# Side-chain replacements in a minibinder against a Chloroflexota methyltransferase domain

The target was a Chloroflexota protein containing a methylated-DNA-[protein]-cysteine S-methyltransferase DNA-binding domain.

Target sequence: MSDSNRRRADHRHEQSAGSGKPPPLERRPLYERIYAVVRLIPRGQVATYGQIAEIVGGCTARMVGYAMAAAPDDVPWQRVVNAQGKVSPRANHWGAELQRQRLIEEGIEFDAEHRMDLARVRWSGPSREWLLEHGYPLEAGDLPPDHPPGWF

Starting binder, 90 residues: DDSEEEFARRIIRLIKRYLKRSKHAGDDDEEHEDAFIREMLEAAEEFLERNGIDNEEEFEDVFNFVFSEIRFFRAMMRARRRRRRRRRRR

The predicted pose of the binder on its target:
Amino acid sequence: MSDSNRRRADHRHEQSAGSGKPPPLERRPLYERIYAVVRLIPRGQVATYGQIAEIVGGCTARMVGYAMAAAPDDVPWQRVVNAQGKVSPRANHWGAELQRQRLIEEGIEFDAEHRMDLARVRWSGPSREWLLEHGYPLEAGDLPPDHPPGWF
Amino acid sequence: DDSEEEFARRIIRLIKRYLKRSKHAGDDDEEHEDAFIREMLEAAEEFLERNGIDNEEEFEDVFNFVFSEIRFFRAMMRARRRRRRRRRRR
């Protein structure tokens, strides 16, 4: 009884639609900021989950993943990859094969170990002008979060 | 290893449930899709937590697998709905 109730309560508590914290899919403002950045990735280039999280700021690689799972059809989610640059075509893993095939169609080459050369195809990120115009951090990790005015 | 096998079986069960619910499609396709996404992500989170995985590289491996499977089956069901709508217009 109590263990079952706690699991249900914990599950419902995290999905307290209408009475508390919304489910992860109801975090649309953050997701829209993630999508705006991902739409900038040029065809034939990729970014890692961590790279997107750093660009957006205030989110984690995990949150980028949630956003990709829920992305509208016009978001090029296939261009967001893991830090290894590896998309393994495994039997019965149709999603990974779909991602790989889309990237091949975009001109990305995979080696015999199903790895792309991230040094060649990784997107360098949005321009500084774009980041300023849309209210994103200028550079993740290069500056302290509250650096003194006038440093840059 | 046994933990990874259990995770894979859970993912397959969630996919099968989504496909079944979508066979009765026509009422709340978006709600069924949202539930599927939520359930798949919860499974990933529970797997990561149960195995004490907080390494970013392993995080990305698990999430990339789950996200790509979510994307594939969403796309498949959306395509089925478009085909059903076209047939009804004929």
């Amino acid at each position: 009884m109590s263990d079952s109730n706690r699991r249900r309560a914990d599950h419902r508590h995290e999905q307290s639609a209408g009475s508390g914290k919304p489910p992860p899919l109801e975090r649309r403002p953050l997701y829209e900021r993630i999508y705006a950045v991902v739409r900038l990735i040029p065809r034939g280039q990729v970014a890692t989950y961590g790279q997107i999280a750093e660009i957006v700021g205030g989110c984690t690689a995990r949150m980028v993943g949630y956003a990709m799972a829920a992305a509208p059809d016009d978001v090029p989610w296939q261009r967001v990859v893991n830090a290894q640059g590896k998309v393994s075509p495994r039997a019965n893993h149709w999603g990974a094969e779909l991602q790989r095939q889309r990237l091949i169609e975009e001109g990305i080459e995979f080696d015999a170990e199903h790895r792309m050369d991230l040094a060649r195809v990784r997107w360098s990120g949005p321009s500084r002008e774009w980041l300023l115009e849309h209210g994103y951090p200028l550079e993740a990790g290069d500056l302290p979060p509250d650096h003194p005015p006038g440093w840059f | 290893d046994d933990s990874e096998e259990e995770f894979a079986r859970r993912i397959i069960r969630l996919i099968k449930r989504y496909l079944k619910r979508s066979k009765h499609a026509g009422d709340d396709d978006e709600e069924h899709e949202d539930a599927f996404i939520r359930e798949m992500l919860e499974a990933a989170e529970e797997f990561l937590e149960r195995n004490g995985i907080d390494n970013e590289e392993e995080f990305e491996d698990v999430f990339n697998f789950v996200f790509s499977e979510i994307r594939f089956f969403r796309a498949m069901m959306r395509a089925r709905r478009r085909r059903r709508r076209r047939r009804r217009r004929r």

All structures and binding outcomes described here were computed, and none was measured.

The site combined a helical stretch of the target, including Arg62, Tyr66 and Ala69, with nearby residues such as Tyr49, Asp73 and Trp77 and a segment running from His93 to Gln99. The binder met it mainly through its third helix, with additional contacts from the second. Each step was compared with the parent sequence, meaning the best design up to that point, and every replacement was made in the binder.

## Step 1: p.Ile70Lys

Ile70, in the binder's third helix, rested against target Ala69. Replacing it with lysine was predicted to diminish binding, and the starting design remained the parent sequence.

The variant had no reliable modelled pose, so its contacts were unknown. An alanine methyl group offers nothing to offset a charge, which probably made isoleucine the more suitable neighbour.

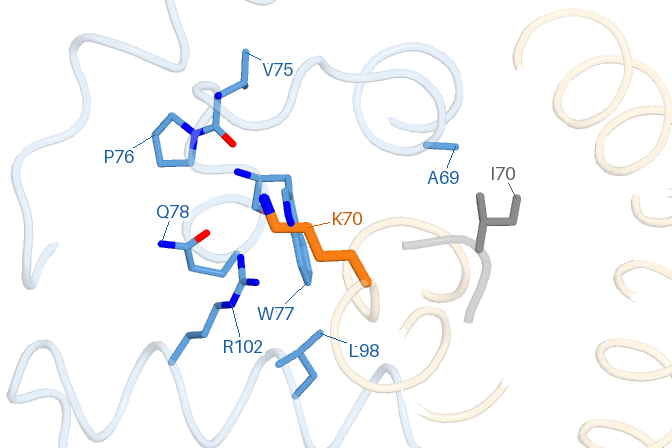
The p.Ile70Lys variant laid onto the earlier design's pose near target Ala69, Trp77 and Leu98, with the old side chain gray, the new one orange and target residues blue. Here and below, any dashes link polar atoms that lie close in one sampled model; the text counts only contacts that most of the models share.

## Step 2: p.Glu69Leu

Binder Glu69 lay against target His93 and hydrogen-bonded to the backbone of Trp94 and Gly95. With leucine there, the design came out behind in the prediction and was dropped.

No dependable pose emerged. A carboxylate can accept hydrogen bonds from backbone NH groups, whereas leucine cannot, so the replacement probably removed a polar anchor.

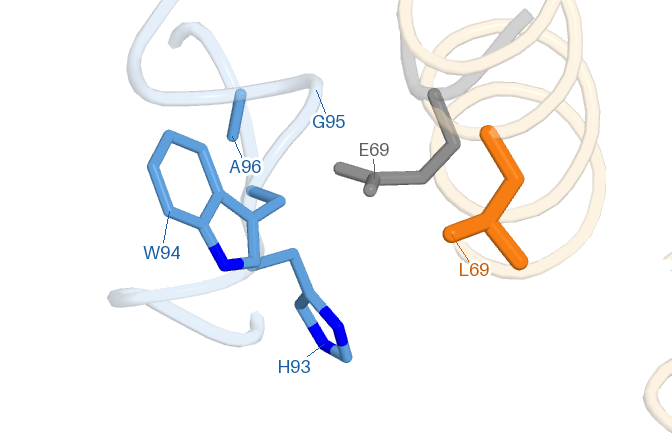
The p.Glu69Leu replacement beside target His93, Trp94 and Gly95.

## Step 3: p.Ser68Val

Binder Ser68 touched target Gly95 before it was changed to valine. The modelled interaction got much stronger, and this variant became the parent sequence.

Val68 kept the Gly95 contact and also reached target Trp77 and Gln99. Because glycine has no side chain, it leaves room for a neighbour to approach closely. Valine's branched, nonpolar group probably filled that room better than serine, without burying a hydroxyl that needed a partner.

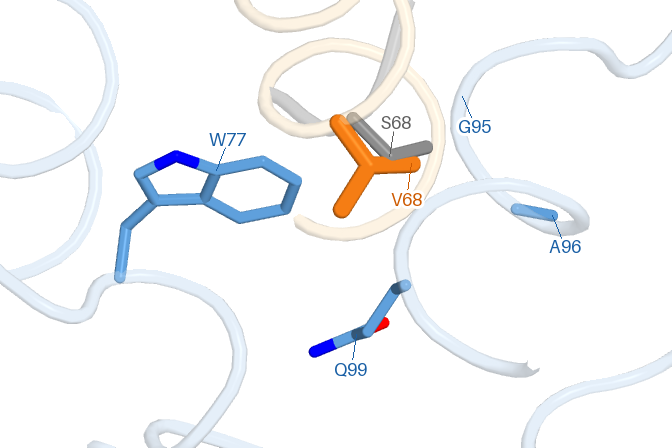
The p.Ser68Val replacement among target Trp77, Gly95 and Gln99.

## Step 4: p.Glu56Leu and p.Asn64Lys

Two positions in the third helix changed together. Glu56 had only grazed target Ala61, while Asn64 sat against target Tyr49 and hydrogen-bonded to it. The pair was predicted to diminish binding sharply and was not kept.

The complex could not be placed with confidence. A long, charged lysine may have been a poor substitute for a compact hydrogen-bonding partner of Tyr49, but its effect could not be separated from that of Leu56.

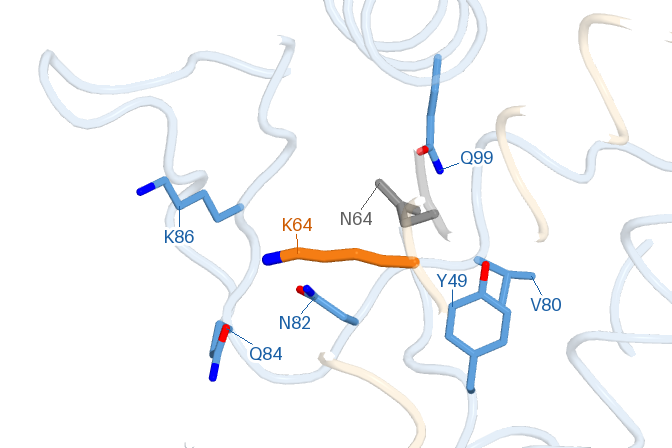
The p.Asn64Lys replacement near target Tyr49, Asn82 and Gln99.

## Step 5: p.Phe72Leu

Leucine took the place of binder Phe72, whose ring leaned on target Trp94. This variant was predicted to bind far more weakly, so phenylalanine stayed.

Leu72 still touched Trp94 and also met Leu98, while binder Val68 lost contact with target Trp77. These small shifts did not readily explain so large a penalty. One possibility was that a flat aromatic ring fitted the tryptophan better than a branched aliphatic group.

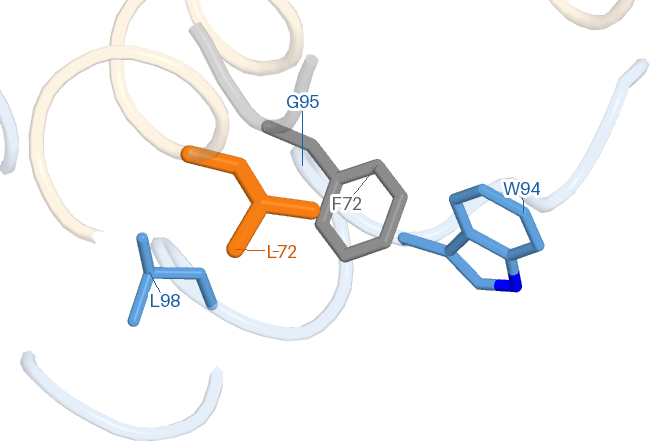
The p.Phe72Leu replacement next to target Trp94, Gly95 and Leu98.

## Step 6: p.Glu69Gln

In the parent sequence, Glu69 contacted target His93 and Trp94 and retained its hydrogen bonds to the Trp94 and Gly95 backbone. Exchanging it for glutamine was expected to hurt greatly, and the change was discarded.

Again the pose was uncertain. Glutamine has nearly the same shape as glutamate but lacks the charge and trades an acceptor oxygen for an NH2 donor. This suggested that the backbone site favored the carboxylate itself.

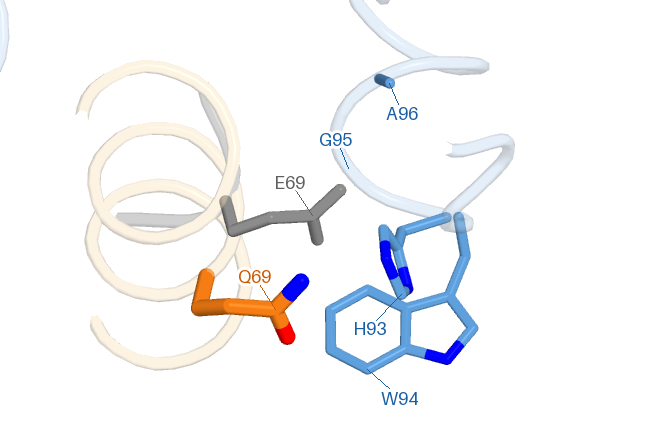
The p.Glu69Gln replacement alongside target His93, Trp94, Gly95 and Ala96.

## Step 7: p.Glu42Gln and p.Glu69Asn

Glu42, in the binder's second helix, had no persistent contact with the target, whereas Glu69 held the backbone of target Trp94 and Gly95. Turning both into amides left the design far behind in the prediction, and the parent sequence stood.

There was no trustworthy pose to inspect. Asparagine is neutral and shorter than glutamate, making position 69 the likelier cause, although this step alone could not apportion the effect.

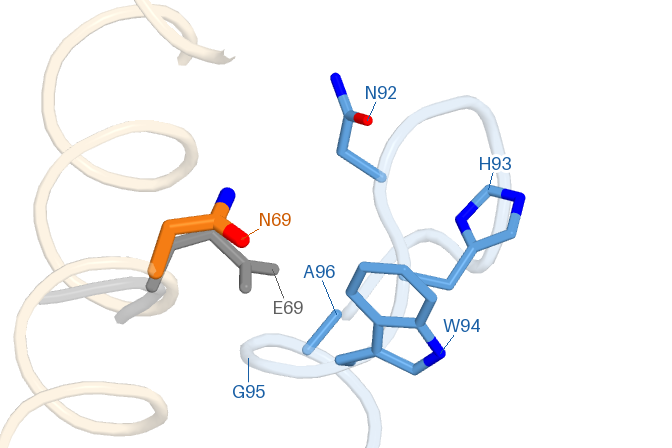
The p.Glu69Asn replacement near the target segment from Asn92 to Ala96.

## Step 8: p.Phe65His and p.Arg71Ile

Binder Phe65 rested on target His93. Binder Arg71 hydrogen-bonded to the backbone of target Met68 and Ala71, lay against Ala71 and Trp77, and formed a salt bridge with Asp73. The double replacement was predicted to bind more weakly and was set aside.

His65 only brushed target Arg90 and His93, and Ile71 retained just the Trp77 contact. Elsewhere, binder Glu57 left target Gln84, while binder Asp34 met Leu25 and binder Glu60 gained a hydrogen bond to the Gly50 backbone. Losing arginine's polar network was a plausible cost, but so was the looser fit at position 65.

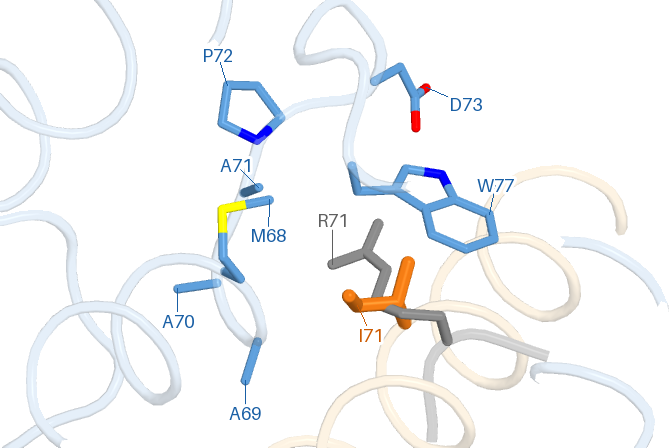
The p.Arg71Ile replacement with target Met68, Ala71, Asp73 and Trp77.

## Step 9: p.Glu69Asn

Here asparagine alone replaced binder Glu69, the partner of target His93, Trp94 and Gly95. The modelled interaction got much weaker, and glutamate was retained.

The pose was once more unresolved. This replacement was therefore enough to produce a large predicted loss without p.Glu42Gln. Together with the leucine and glutamine variants, it pointed to a need for a negatively charged acceptor at this position.

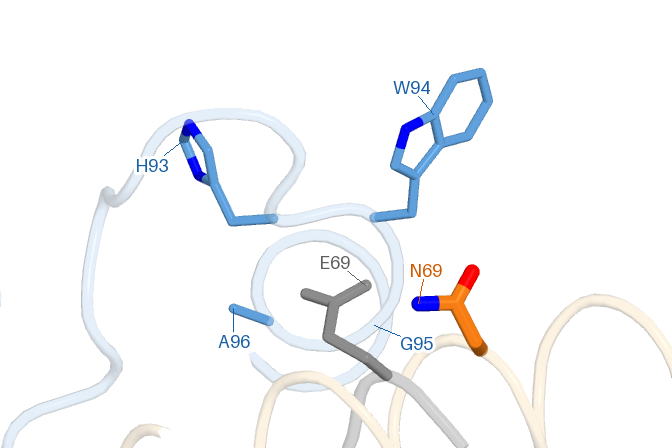
The p.Glu69Asn replacement facing target His93, Trp94 and Gly95.

## Step 10: p.Asn64His

Binder Asn64, which touched and hydrogen-bonded to target Tyr49, was changed to histidine. The replacement was predicted to boost binding, and it joined Val68 in the new parent sequence.

His64 preserved both interactions with Tyr49, added a hydrogen bond to target Gln99, and settled against Val81 and Asn82. Its ring can both donate and accept hydrogen bonds, and probably bridged this polar patch while covering more surface. That apparently outweighed the contacts lost by binder Phe63, Val68 and Arg71 with target Tyr66, Trp77 and Ala71, respectively.

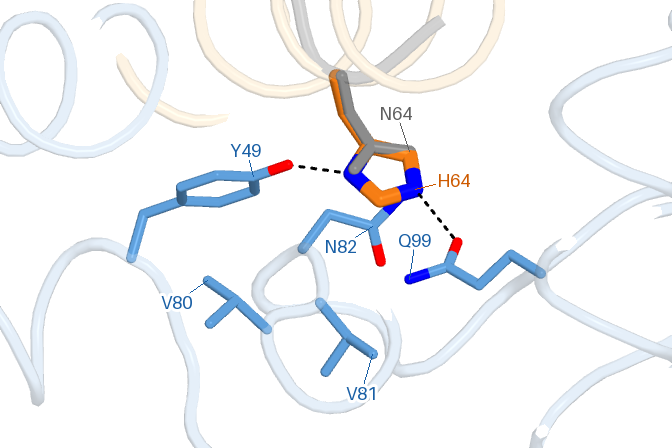
The p.Asn64His replacement among target Tyr49, Val81, Asn82 and Gln99.

## Step 11: p.Phe65Leu

The ring of binder Phe65 lay against target His93. Substituting leucine was expected to hurt, and the variant was not carried forward.

Leu65 scarcely reached His93. Binder Glu60 gained a hydrogen bond to the target Gly50 backbone and binder Phe63 regained Tyr66, but these evidently did not compensate. Since histidine at position 65 had also made only marginal contact, phenylalanine's larger ring seemed better able to span the gap.

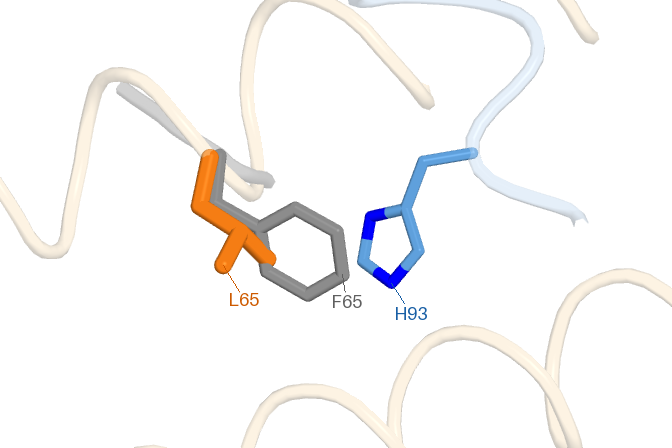
The p.Phe65Leu replacement beside target His93.

## Step 12: p.Ile12Tyr and p.Glu60Gly

Ile12, in the binder's first helix, touched target Asn92 and Trp94 in the parent sequence, and Glu60 hydrogen-bonded to the backbone of target Ala83. With both replaced, the design was predicted to bind far more weakly and was dropped.

Tyr12 made no lasting target contact, and Gly60 only skimmed Asn82. Binder Ile15 and Lys16 left target Trp94, and His64 left Val81, although new contacts formed at target Ala61 and Ala69. Glycine removed a side-chain hydrogen bond and may have loosened the third helix, but neither replacement was tested alone.

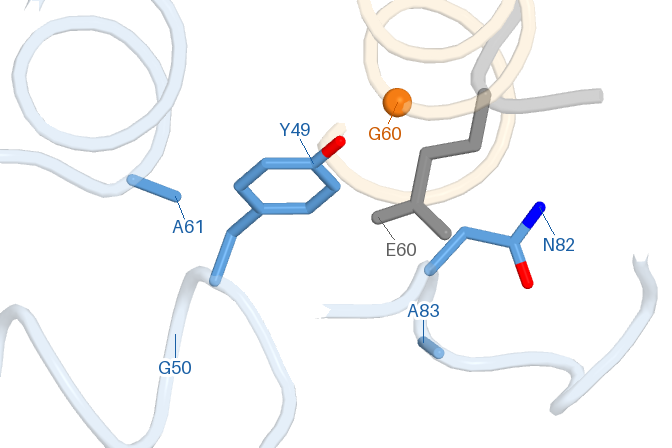
The p.Glu60Gly replacement near target Tyr49, Asn82 and Ala83.

## Step 13: p.Arg74Tyr

Binder Arg74 donated hydrogen bonds to the backbone of target Ala69 and Ala71. Tyrosine in its place was predicted to diminish binding severely, leaving the parent sequence unchanged.

Tyr74 made only glancing contact with Ala69. Binder Glu69 also stopped nestling against target Gly95, while Phe63 regained Tyr66. The end of a helix exposes carbonyl oxygens, and arginine's flexible, positively charged side chain probably satisfied those near Ala69 in a way that a rigid phenol could not.

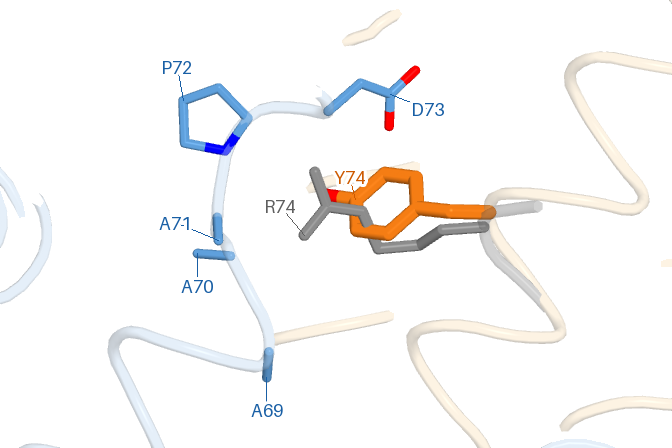
The p.Arg74Tyr replacement by target Ala69, Ala70 and Ala71.

## Step 14: p.Ile12Met and p.Phe59Tyr

Binder Ile12 contacted target Asn92 and Trp94, while binder Phe59 lay against target Arg62. The variant carrying methionine and tyrosine came out ahead in the prediction and became the parent sequence.

Met12 had no consistent target contact, and Tyr59 remained on Arg62. The pose shifted, bringing binder Glu45 against target Tyr66, Phe72 against Leu98, and Phe73 against Trp94. Meanwhile, binder Ile15 and Lys16 left Trp94, and Glu69 no longer pressed against Gly95. The benefit may have come from this reseating, and could not be credited to either replacement individually.

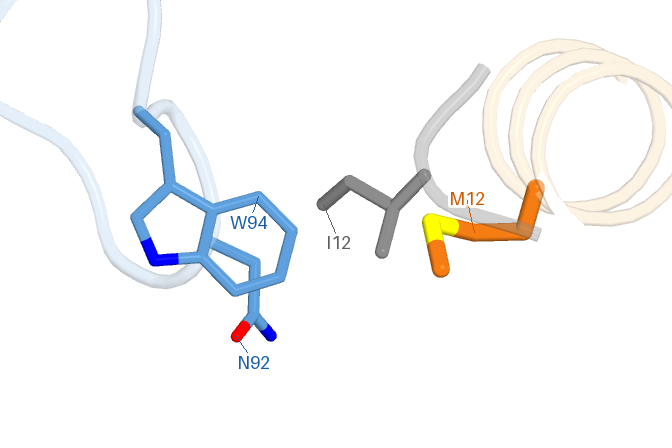
The p.Ile12Met replacement with target Asn92 and Trp94.

## Step 15: p.Phe67Ala

Binder Phe67 fitted among target Tyr49, Met68, Ala69 and Trp77. When it was cut back to alanine, the modelled interaction got weaker, and the change was rejected.

Ala67 touched only Ala69. The pose moved, with binder Glu4 forming a salt bridge to target Arg90 and binder Phe65 settling against the same residue. These gains probably could not repay the removal of a large ring from a mostly hydrophobic pocket.

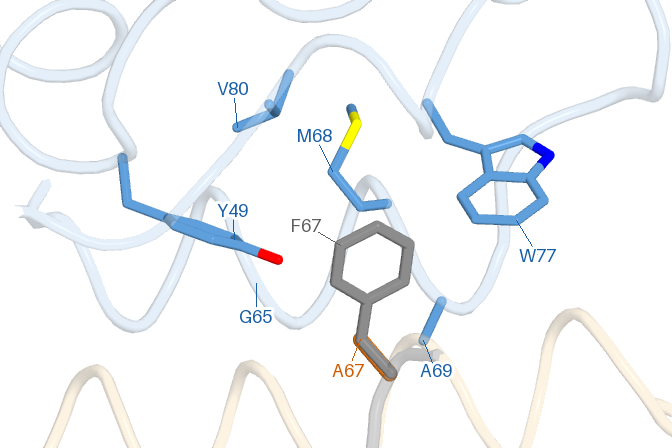
The p.Phe67Ala replacement amid target Tyr49, Met68, Ala69 and Trp77.

## The final design and what the target favored

The best design came from step 14 and carried p.Ile12Met, p.Phe59Tyr, p.Asn64His and p.Ser68Val. It had a confidently modelled interface and was predicted to bind far more tightly than the starting binder.

Final binder: DDSEEEFARRIMRLIKRYLKRSKHAGDDDEEHEDAFIREMLEAAEEFLERNGIDNEEEYEDVFHFVFVEIRFFRAMMRARRRRRRRRRRR

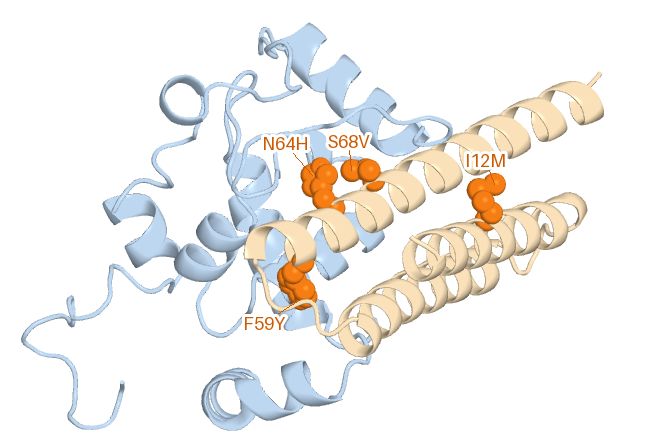
The whole final complex, with the target pale blue, the binder pale orange and the side chains that differ from the start shown as orange spheres.

The predictions favored a third helix that combined close nonpolar packing with precisely placed polar groups. Valine suited binder position 68 beside target Gly95, and histidine suited position 64 between target Tyr49 and Gln99. Phenylalanine was preferred at binder positions 65, 67 and 72, facing target His93, the Trp77 pocket and Trp94, respectively, and isoleucine was preferred to lysine at position 70.

The best-supported polar anchors were binder Glu69, at the target's Trp94 and Gly95 backbone, and binder Arg74, at the Ala69 and Ala71 backbone. Binder Glu60 and Arg71 also appeared worth keeping, as did Met12 and Tyr59, although these were changed only in pairs. Overall, the predictions argued against neutralizing Glu69, replacing Arg74 with a rigid ring, shrinking the tested phenylalanines at 65, 67 and 72, or placing a charge against target Ala69 from position 70.